# Editing a nanobody against a DUF5024 domain-containing protein

Target, a DUF5024 domain-containing protein from Xylanibacter caecicola: MKNRLFVFISLLLCNCAAMTAQNKIDALVETCSSTGNTSFTSVVERDPATRKVKKVVKMLSITNNDVPKFRSAFESESGTGQYIVNSNNDSNSYMLITGDRHKTRIYMLEYRRNRDGSVTIIIK

Starting nanobody: QVQLVESGGGSVQAGGSLRLSCAASGQTSSIGSVGWFRQAPGKEREGVAALRTSDGSTYYADSVKGRFTVSLDNAKNTVYLQMNSLKPEDTALYYCAADRFPWLTVIVDLLFDYWGQGTQVTVSA

This is the structural model for those sequences.
């Protein structure tokens, strides 16, 4: 067998067999956040009473040069969930809502004409 | 923790105007975005307008663009929705919603953690 650990290393960081972490958008955010050339923030919100994780928000600033690869990733994943595209002369946004019976995952790509953009992942 | 209270709803004839208010209290400095939503009977709740608090940027649904204006009064911790040239199709229960993150161009209710109780707007032909 080929080395399957090699495919899933980002997950032990998040491990593993959690194949939801291998969505193309997730993978691209992981790659871009590790290159040190972009701003990345990850926020974990917990229920103060139960201390369970309520929401995780990951936000990545991307350059205009990176927008096409993220747009491609969103398009390739569009069949995996509810897919919403909003565009006007100033703003473009893509949203993908996926998940299983336990957690909803919301992916957002936003960029303005002639400006850098952002990618957001919300797990709630 | 943030509390939102809408006011300013009512009945008006088509072509008229109303101004809705959304007063925020609690940890209002943590609010990054405010959205207005509406729900007509038998329909799904839909986003109408949004404002990002950091830079005052606004975004509008195509159905209201040019007729509605969202604005913020920081001194009063209040967001307004000015609704002009009202149509019967604008009849709905209008909600104010807020979140700590700066959502703007996608006005989807799943993005917003805090919600008001809603205020009714009725536009007669």
């Amino acid at each position: 067998m080929k080395n399957r650990l090699f495919v899933f290393i980002s997950l032990l960081l998040c491990n593993c067999a959690a194949m939801t972490a291998q969505n193309k958008i997730d993978a691209l955010v992981e790659t871009c956040s590790s290159t040190g050339n972009t701003s990345f923030t990850s926020v974990v919100e917990r229920d103060p009473a139960t201390r369970k994780v309520k929401k995780v928000v990951k936000m990545l600033s991307i350059t205009n040069n990176d927008v096409p690869k993220f747009r491609s990733a969103f398009e390739s994943e569009s069949g995996t969930g509810q897919y919403i595209v909003n565009s006007n002369n100033d703003s473009n946004s893509y949203m993908l809502i996926t998940g299983d019976r336990h957690k909803t995952r919301i992916y957002m790509l936003e960029y303005r004409r002639n400006r850098d953009g952002s990618v957001t992942i919300i797990i709630k | 923790q943030v509390q939102l209270v809408e006011s300013g709803g009512g009945s008006v004839q088509a072509g008229g105007s109303l101004r809705l208010s959304c007063a925020a209290s609690g940890q209002t400095s943590s609010i990054g975005s405010v959205g207005w939503f509406r729900q007509a009977p038998g329909k799904e709740r839909e986003g109408v307008a949004a404002l990002r608090t950091s830079d005052g940027s606004t975004y509008y649904a195509d159905s209201v663009k040019g007729r509605f204006t969202v604005s913020l009064d920081n001194a009063k911790n209040t967001v307004y929705l000015q609704m002009n040239s009202l149509k019967p199709e604008d009849t709905a229960l209008y909600y104010c919603a807020a979140d700590r993150f700066p959502w703007l161009t996608v006005i989807v209710d799943l993005l917003f953690d805090y919600w008001g109780q809603g205020t009714q707007v009725t536009v007669s032909a």

The site lies mostly on the target's strands, where a hydrophobic surface including Val43, Val57, Met95, Ile97, Ile106 and Met108 is accompanied by polar Asn86 and Ser93 and charged Glu45, Lys54, Lys55 and Lys124. The nanobody meets it through CDR3.

Nothing here was measured: structures and binding outcomes alike are computed predictions. Numbering is sequential along each chain, with no antibody scheme. Each variant is compared with the template, the best design so far.

## The methionine patch and nearby loops

Problem: What is the binding verdict on isoleucine in place of the nanobody's Leu111?

Solution: Unfavorable, with weaker predicted binding. Leu111 rests against the target's Met95, Ile106 and Met108. Isoleucine keeps both methionines but loses Ile106, and a new contact from the nanobody's Val106 to Met108 does not compensate. The two side chains are isomers, so shape probably matters here.

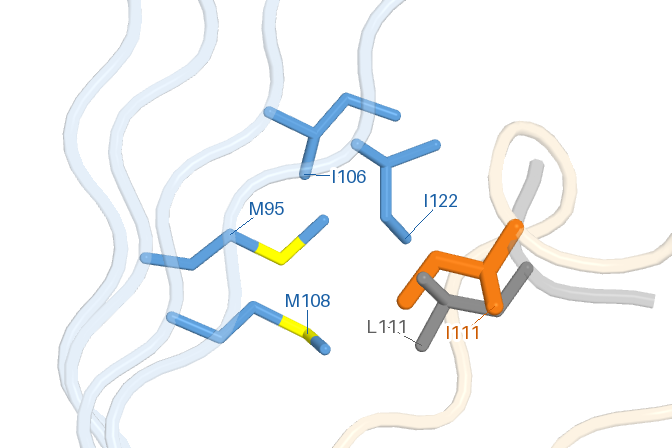
Isoleucine in place of Leu111 near target Met95, Ile106 and Met108, with the old side chain gray, the new one orange and target residues blue. In every panel, a dashed line is a polar contact in that particular model; a bond that most other predictions lack is treated as absent in the text.

Problem: Is affinity gained or lost with isoleucine in place of Arg52 and threonine in place of Val106?

Solution: Neither, by prediction, and the template stays. Position 52, in CDR2, has no lasting target contact either way. Threonine, shaped much like valine, keeps the packing on target Met95 and adds a hydrogen bond to target Ser93. That bond may merely repay the cost of taking a hydroxyl out of water.

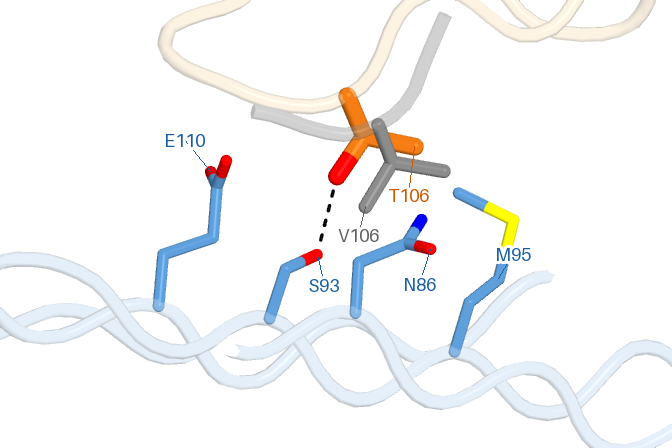
Threonine in place of Val106, near target Asn86, Ser93, Met95 and Glu110.

Problem: Does the nanobody hold on more tightly with tyrosine in place of Phe112?

Solution: Seemingly not; its modelled grip stays similar, and the edit is set aside. Neither ring steadily touches the target. Elsewhere, the nanobody's Val108 takes over from Leu110 against target Ile97, and its Arg100 loses a salt bridge to target Glu45, with little net effect.

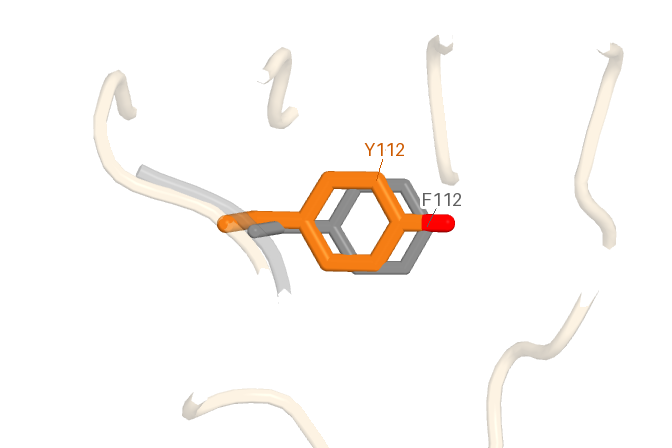
Tyrosine in place of Phe112, with no target residue close enough to draw.

## CDR2 and the charged patch

Problem: What is the verdict on glycine in place of Ser57 together with asparagine in place of Asp99?

Solution: Unfavorable, as computed binding weakens. CDR2 position 57 makes no regular contact before or after. Asp99 forms a salt bridge with target Lys55, which neutral asparagine gives up. The nanobody's Thr105 also loses its hydrogen bond to target Glu110, and its Asp113 parts from target Lys124 and Glu45. The missing charge is a plausible cause, though this pair cannot separate the edits.

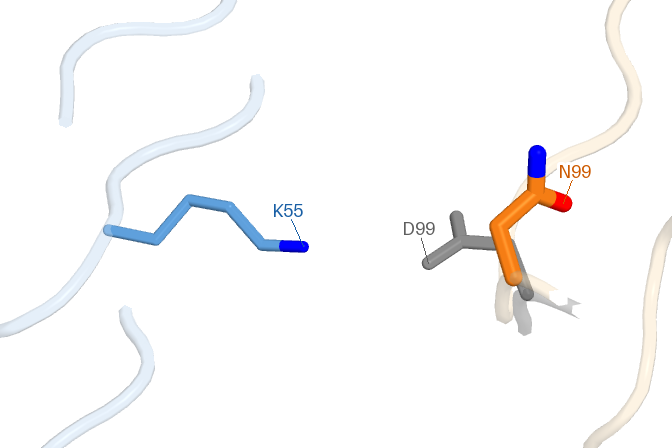
Asparagine in place of Asp99, beside target Lys55.

Problem: Do lysine in place of Tyr59 and serine in place of Leu111 raise or lower affinity?

Solution: They lower predicted affinity greatly, leaving no dependable bound arrangement. In the template, Tyr59 only grazes target Asn86, whereas Leu111 covers three hydrophobic target side chains. Small, polar serine seems a poor substitute, but the lysine may share responsibility.

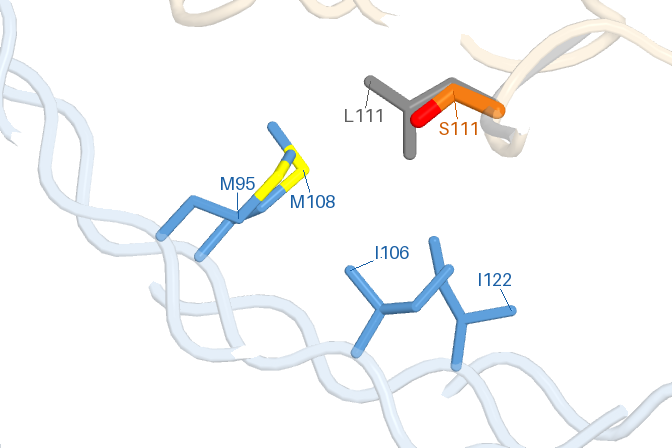
Serine in place of Leu111, laid onto the template's pose near target Met95, Ile106 and Met108.

Problem: Is the hold tighter with asparagine in place of both Tyr59 and Arg100?

Solution: Seemingly yes; the modelled grip tightens, and both edits enter the template. Position 59 loses its faint touch on target Asn86. At position 100, a hydrogen bond to target Glu45 replaces the salt bridge. A shorter side chain may be cheaper to hold still than flexible arginine, but neither edit can be credited alone.

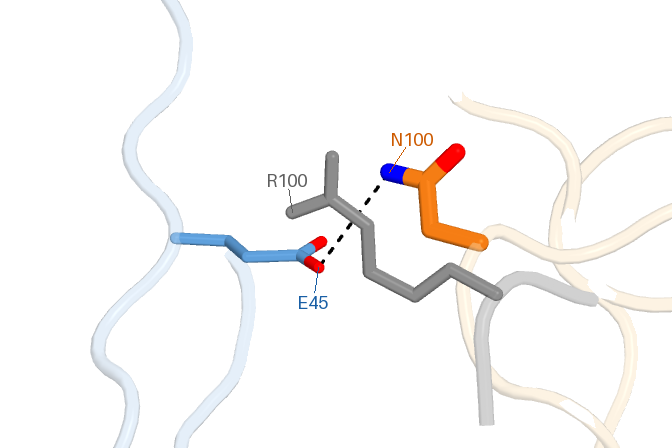
Asparagine in place of Arg100, beside target Glu45.

Problem: What is the verdict on tyrosine in place of Asp113?

Solution: Very unfavorable, with much weaker binding expected. In this template, Asp113 forms salt bridges with the target's Lys54, Lys55 and Lys124, despite lying near the like-charged Glu45. With tyrosine, the nanobody cannot be placed reliably. Lost charge, added bulk or both could explain it.

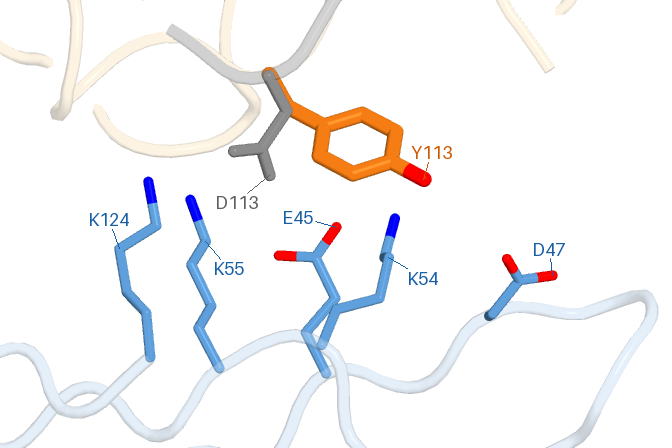
Tyrosine in place of Asp113, among target Glu45, Lys54, Lys55 and Lys124.

## Along CDR3

Problem: Does threonine in place of Leu111 gain or lose affinity?

Solution: It loses heavily in the prediction, and no convincing docking remains. Threonine is shorter and more polar than leucine, and branches next to the backbone like isoleucine. It probably cannot cover the target's Met95, Ile106 and Met108.

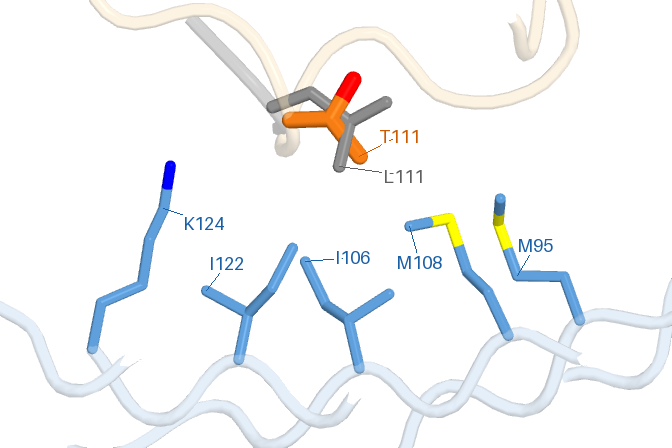
Threonine in place of Leu111, near target Met95, Ile106 and Met108.

Problem: Does phenylalanine in place of Leu104 tighten the hold?

Solution: Seemingly not; the computed grip is about the same, so leucine stays. Neither residue has a persistent target contact, so the larger hydrophobic surface apparently goes unused.

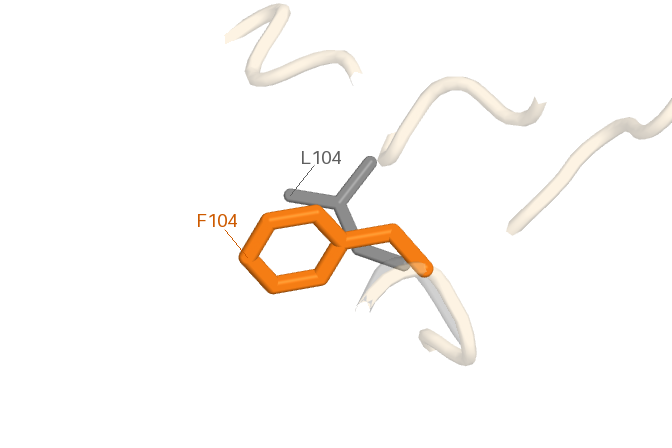
Phenylalanine in place of Leu104, with no target residue within drawing range.

Problem: What is the verdict on glutamine in place of Leu111?

Solution: Unfavorable, with weaker binding predicted. Glutamine still reaches target Met108 but loses Met95 and Ile106, and the nanobody's Asp113 drops its salt bridge to target Lys54. Like isoleucine, it fares less badly than the smaller replacements, suggesting that this position needs bulk, ideally with leucine's shape and nonpolar tip.

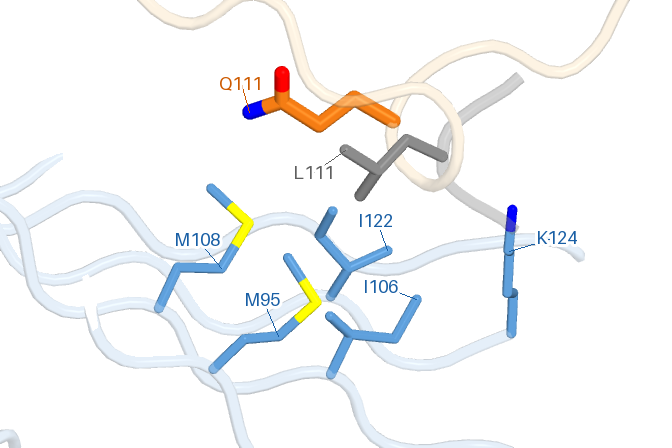
Glutamine in place of Leu111, near target Met95, Ile106 and Met108.

Problem: Which way does affinity move with glutamine in place of Asp113?

Solution: Sharply down, according to the prediction, with no trustworthy pose. Glutamine can hydrogen-bond but cannot offset the charge of three target lysines. Since two quite different neutral residues fare so poorly, aspartate's negative charge is probably what matters.

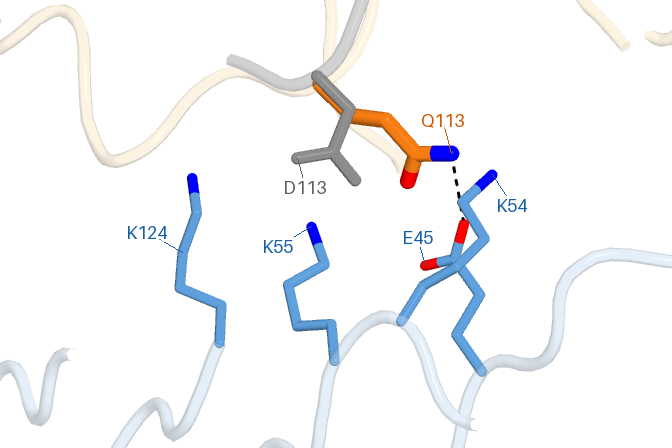
Glutamine in place of Asp113, among target Glu45, Lys54, Lys55 and Lys124.

Problem: Does the nanobody grip more firmly with isoleucine in place of Phe101?

Solution: Seemingly not; its modelled grip loosens greatly, and its position becomes uncertain. The phenylalanine ring lies across the target's Val43, Lys55, Val57 and Met59. Isoleucine is also hydrophobic, but presumably lacks the breadth to span them.

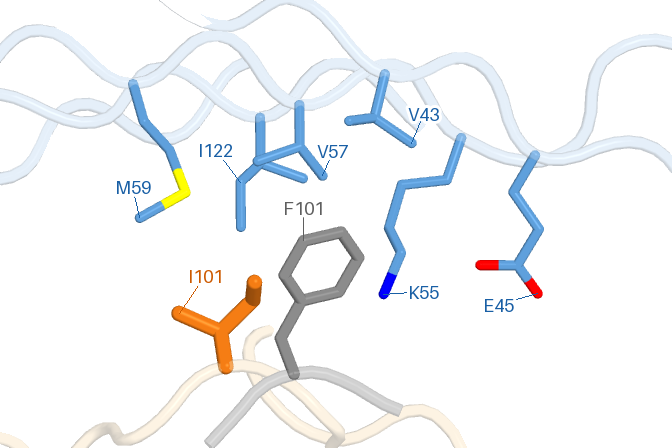
Isoleucine in place of Phe101, near target Val43, Lys55, Val57 and Met59.

## Facing target Ile97, Ser93 and Lys55

Problem: What is the verdict on isoleucine in place of Leu110?

Solution: Favorable, with stronger predicted binding, and the edit joins the template. Isoleucine keeps the packing on target Ile97 and the backbone hydrogen bond to target Lys124, while adding contact with target Ile106. Its branching seems to suit this spot, although the same swap is unfavorable one residue along.

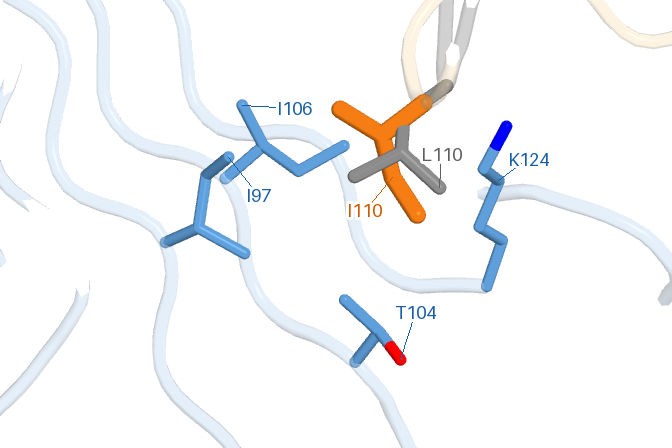
Isoleucine in place of Leu110, near target Ile97, Ile106 and Lys124.

Problem: Does tyrosine in place of Val108 add affinity or cost it?

Solution: It adds computed affinity and is carried forward. Like valine, the ring sits against target Met95, but its hydroxyl also hydrogen-bonds to target Asn86 and Ser93. Tyrosine appears well matched to this border between nonpolar and polar surface, even though the nanobody's Leu111 loses touch with Met95.

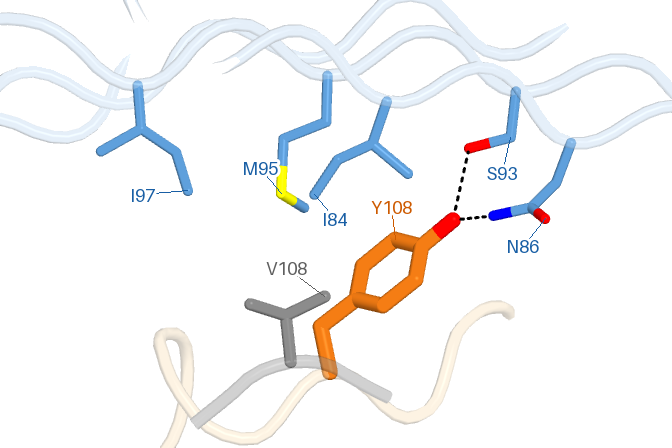
Tyrosine in place of Val108, near target Asn86, Ser93 and Met95.

Problem: Is the hold tighter with threonine in place of Asp99?

Solution: Seemingly not; the predicted grip is far looser, and aspartate stays. The salt bridge to target Lys55 disappears, as do hydrogen bonds from the nanobody's Asn100 to target Glu45 and from its Tyr114 to target Lys54. New contacts, Thr105 with target Glu110 and Tyr108 with target Ile84, do not compensate. Together with the asparagine variant, this suggests that the charge helps organize the surrounding interface.

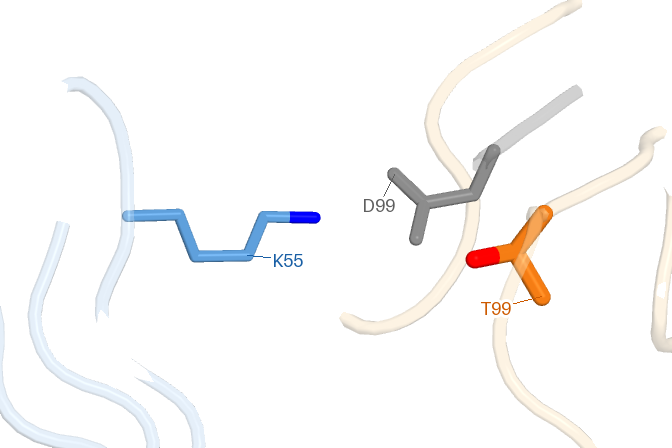
Threonine in place of Asp99, beside target Lys55.

## What this target wants

The best design overall carries asparagine in place of Tyr59 and Arg100, tyrosine in place of Val108 and isoleucine in place of Leu110. It is predicted to bind far better than the starting nanobody, with moderate confidence in the modelled interface.

Final nanobody: QVQLVESGGGSVQAGGSLRLSCAASGQTSSIGSVGWFRQAPGKEREGVAALRTSDGSTNYADSVKGRFTVSLDNAKNTVYLQMNSLKPEDTALYYCAADNFPWLTVIYDILFDYWGQGTQVTVSA

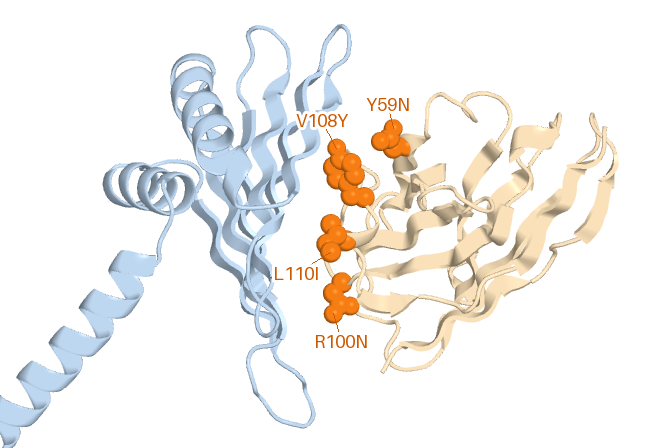
The final complex, with the target pale blue, the nanobody pale orange and side chains that differ from the start as orange spheres.

The predictions favor a CDR3 with negative charges at Asp99 and Asp113, facing the target's lysines, and closely fitted hydrophobic side chains. These are a broad ring at 101 over target Val43 and Val57, isoleucine at 110 against target Met95, Ile97 and Ile106, and leucine at 111 on target Met108. They also favor tyrosine at 108, which combines packing with hydrogen bonds to target Asn86 and Ser93.

Asparagine suits position 100 opposite target Glu45, though it is tested only alongside the edit at 59. The nanobody's Trp103, on target Thr120 and Ile122, and Tyr114, bonded to target Lys54, also take part but are never varied.

The predictions argue against neutralizing either aspartate, trading Phe101 for a smaller aliphatic residue, or making Leu111 smaller, polar or differently branched. They show little benefit from edits at 104 and 112, which make no steady contact with the target.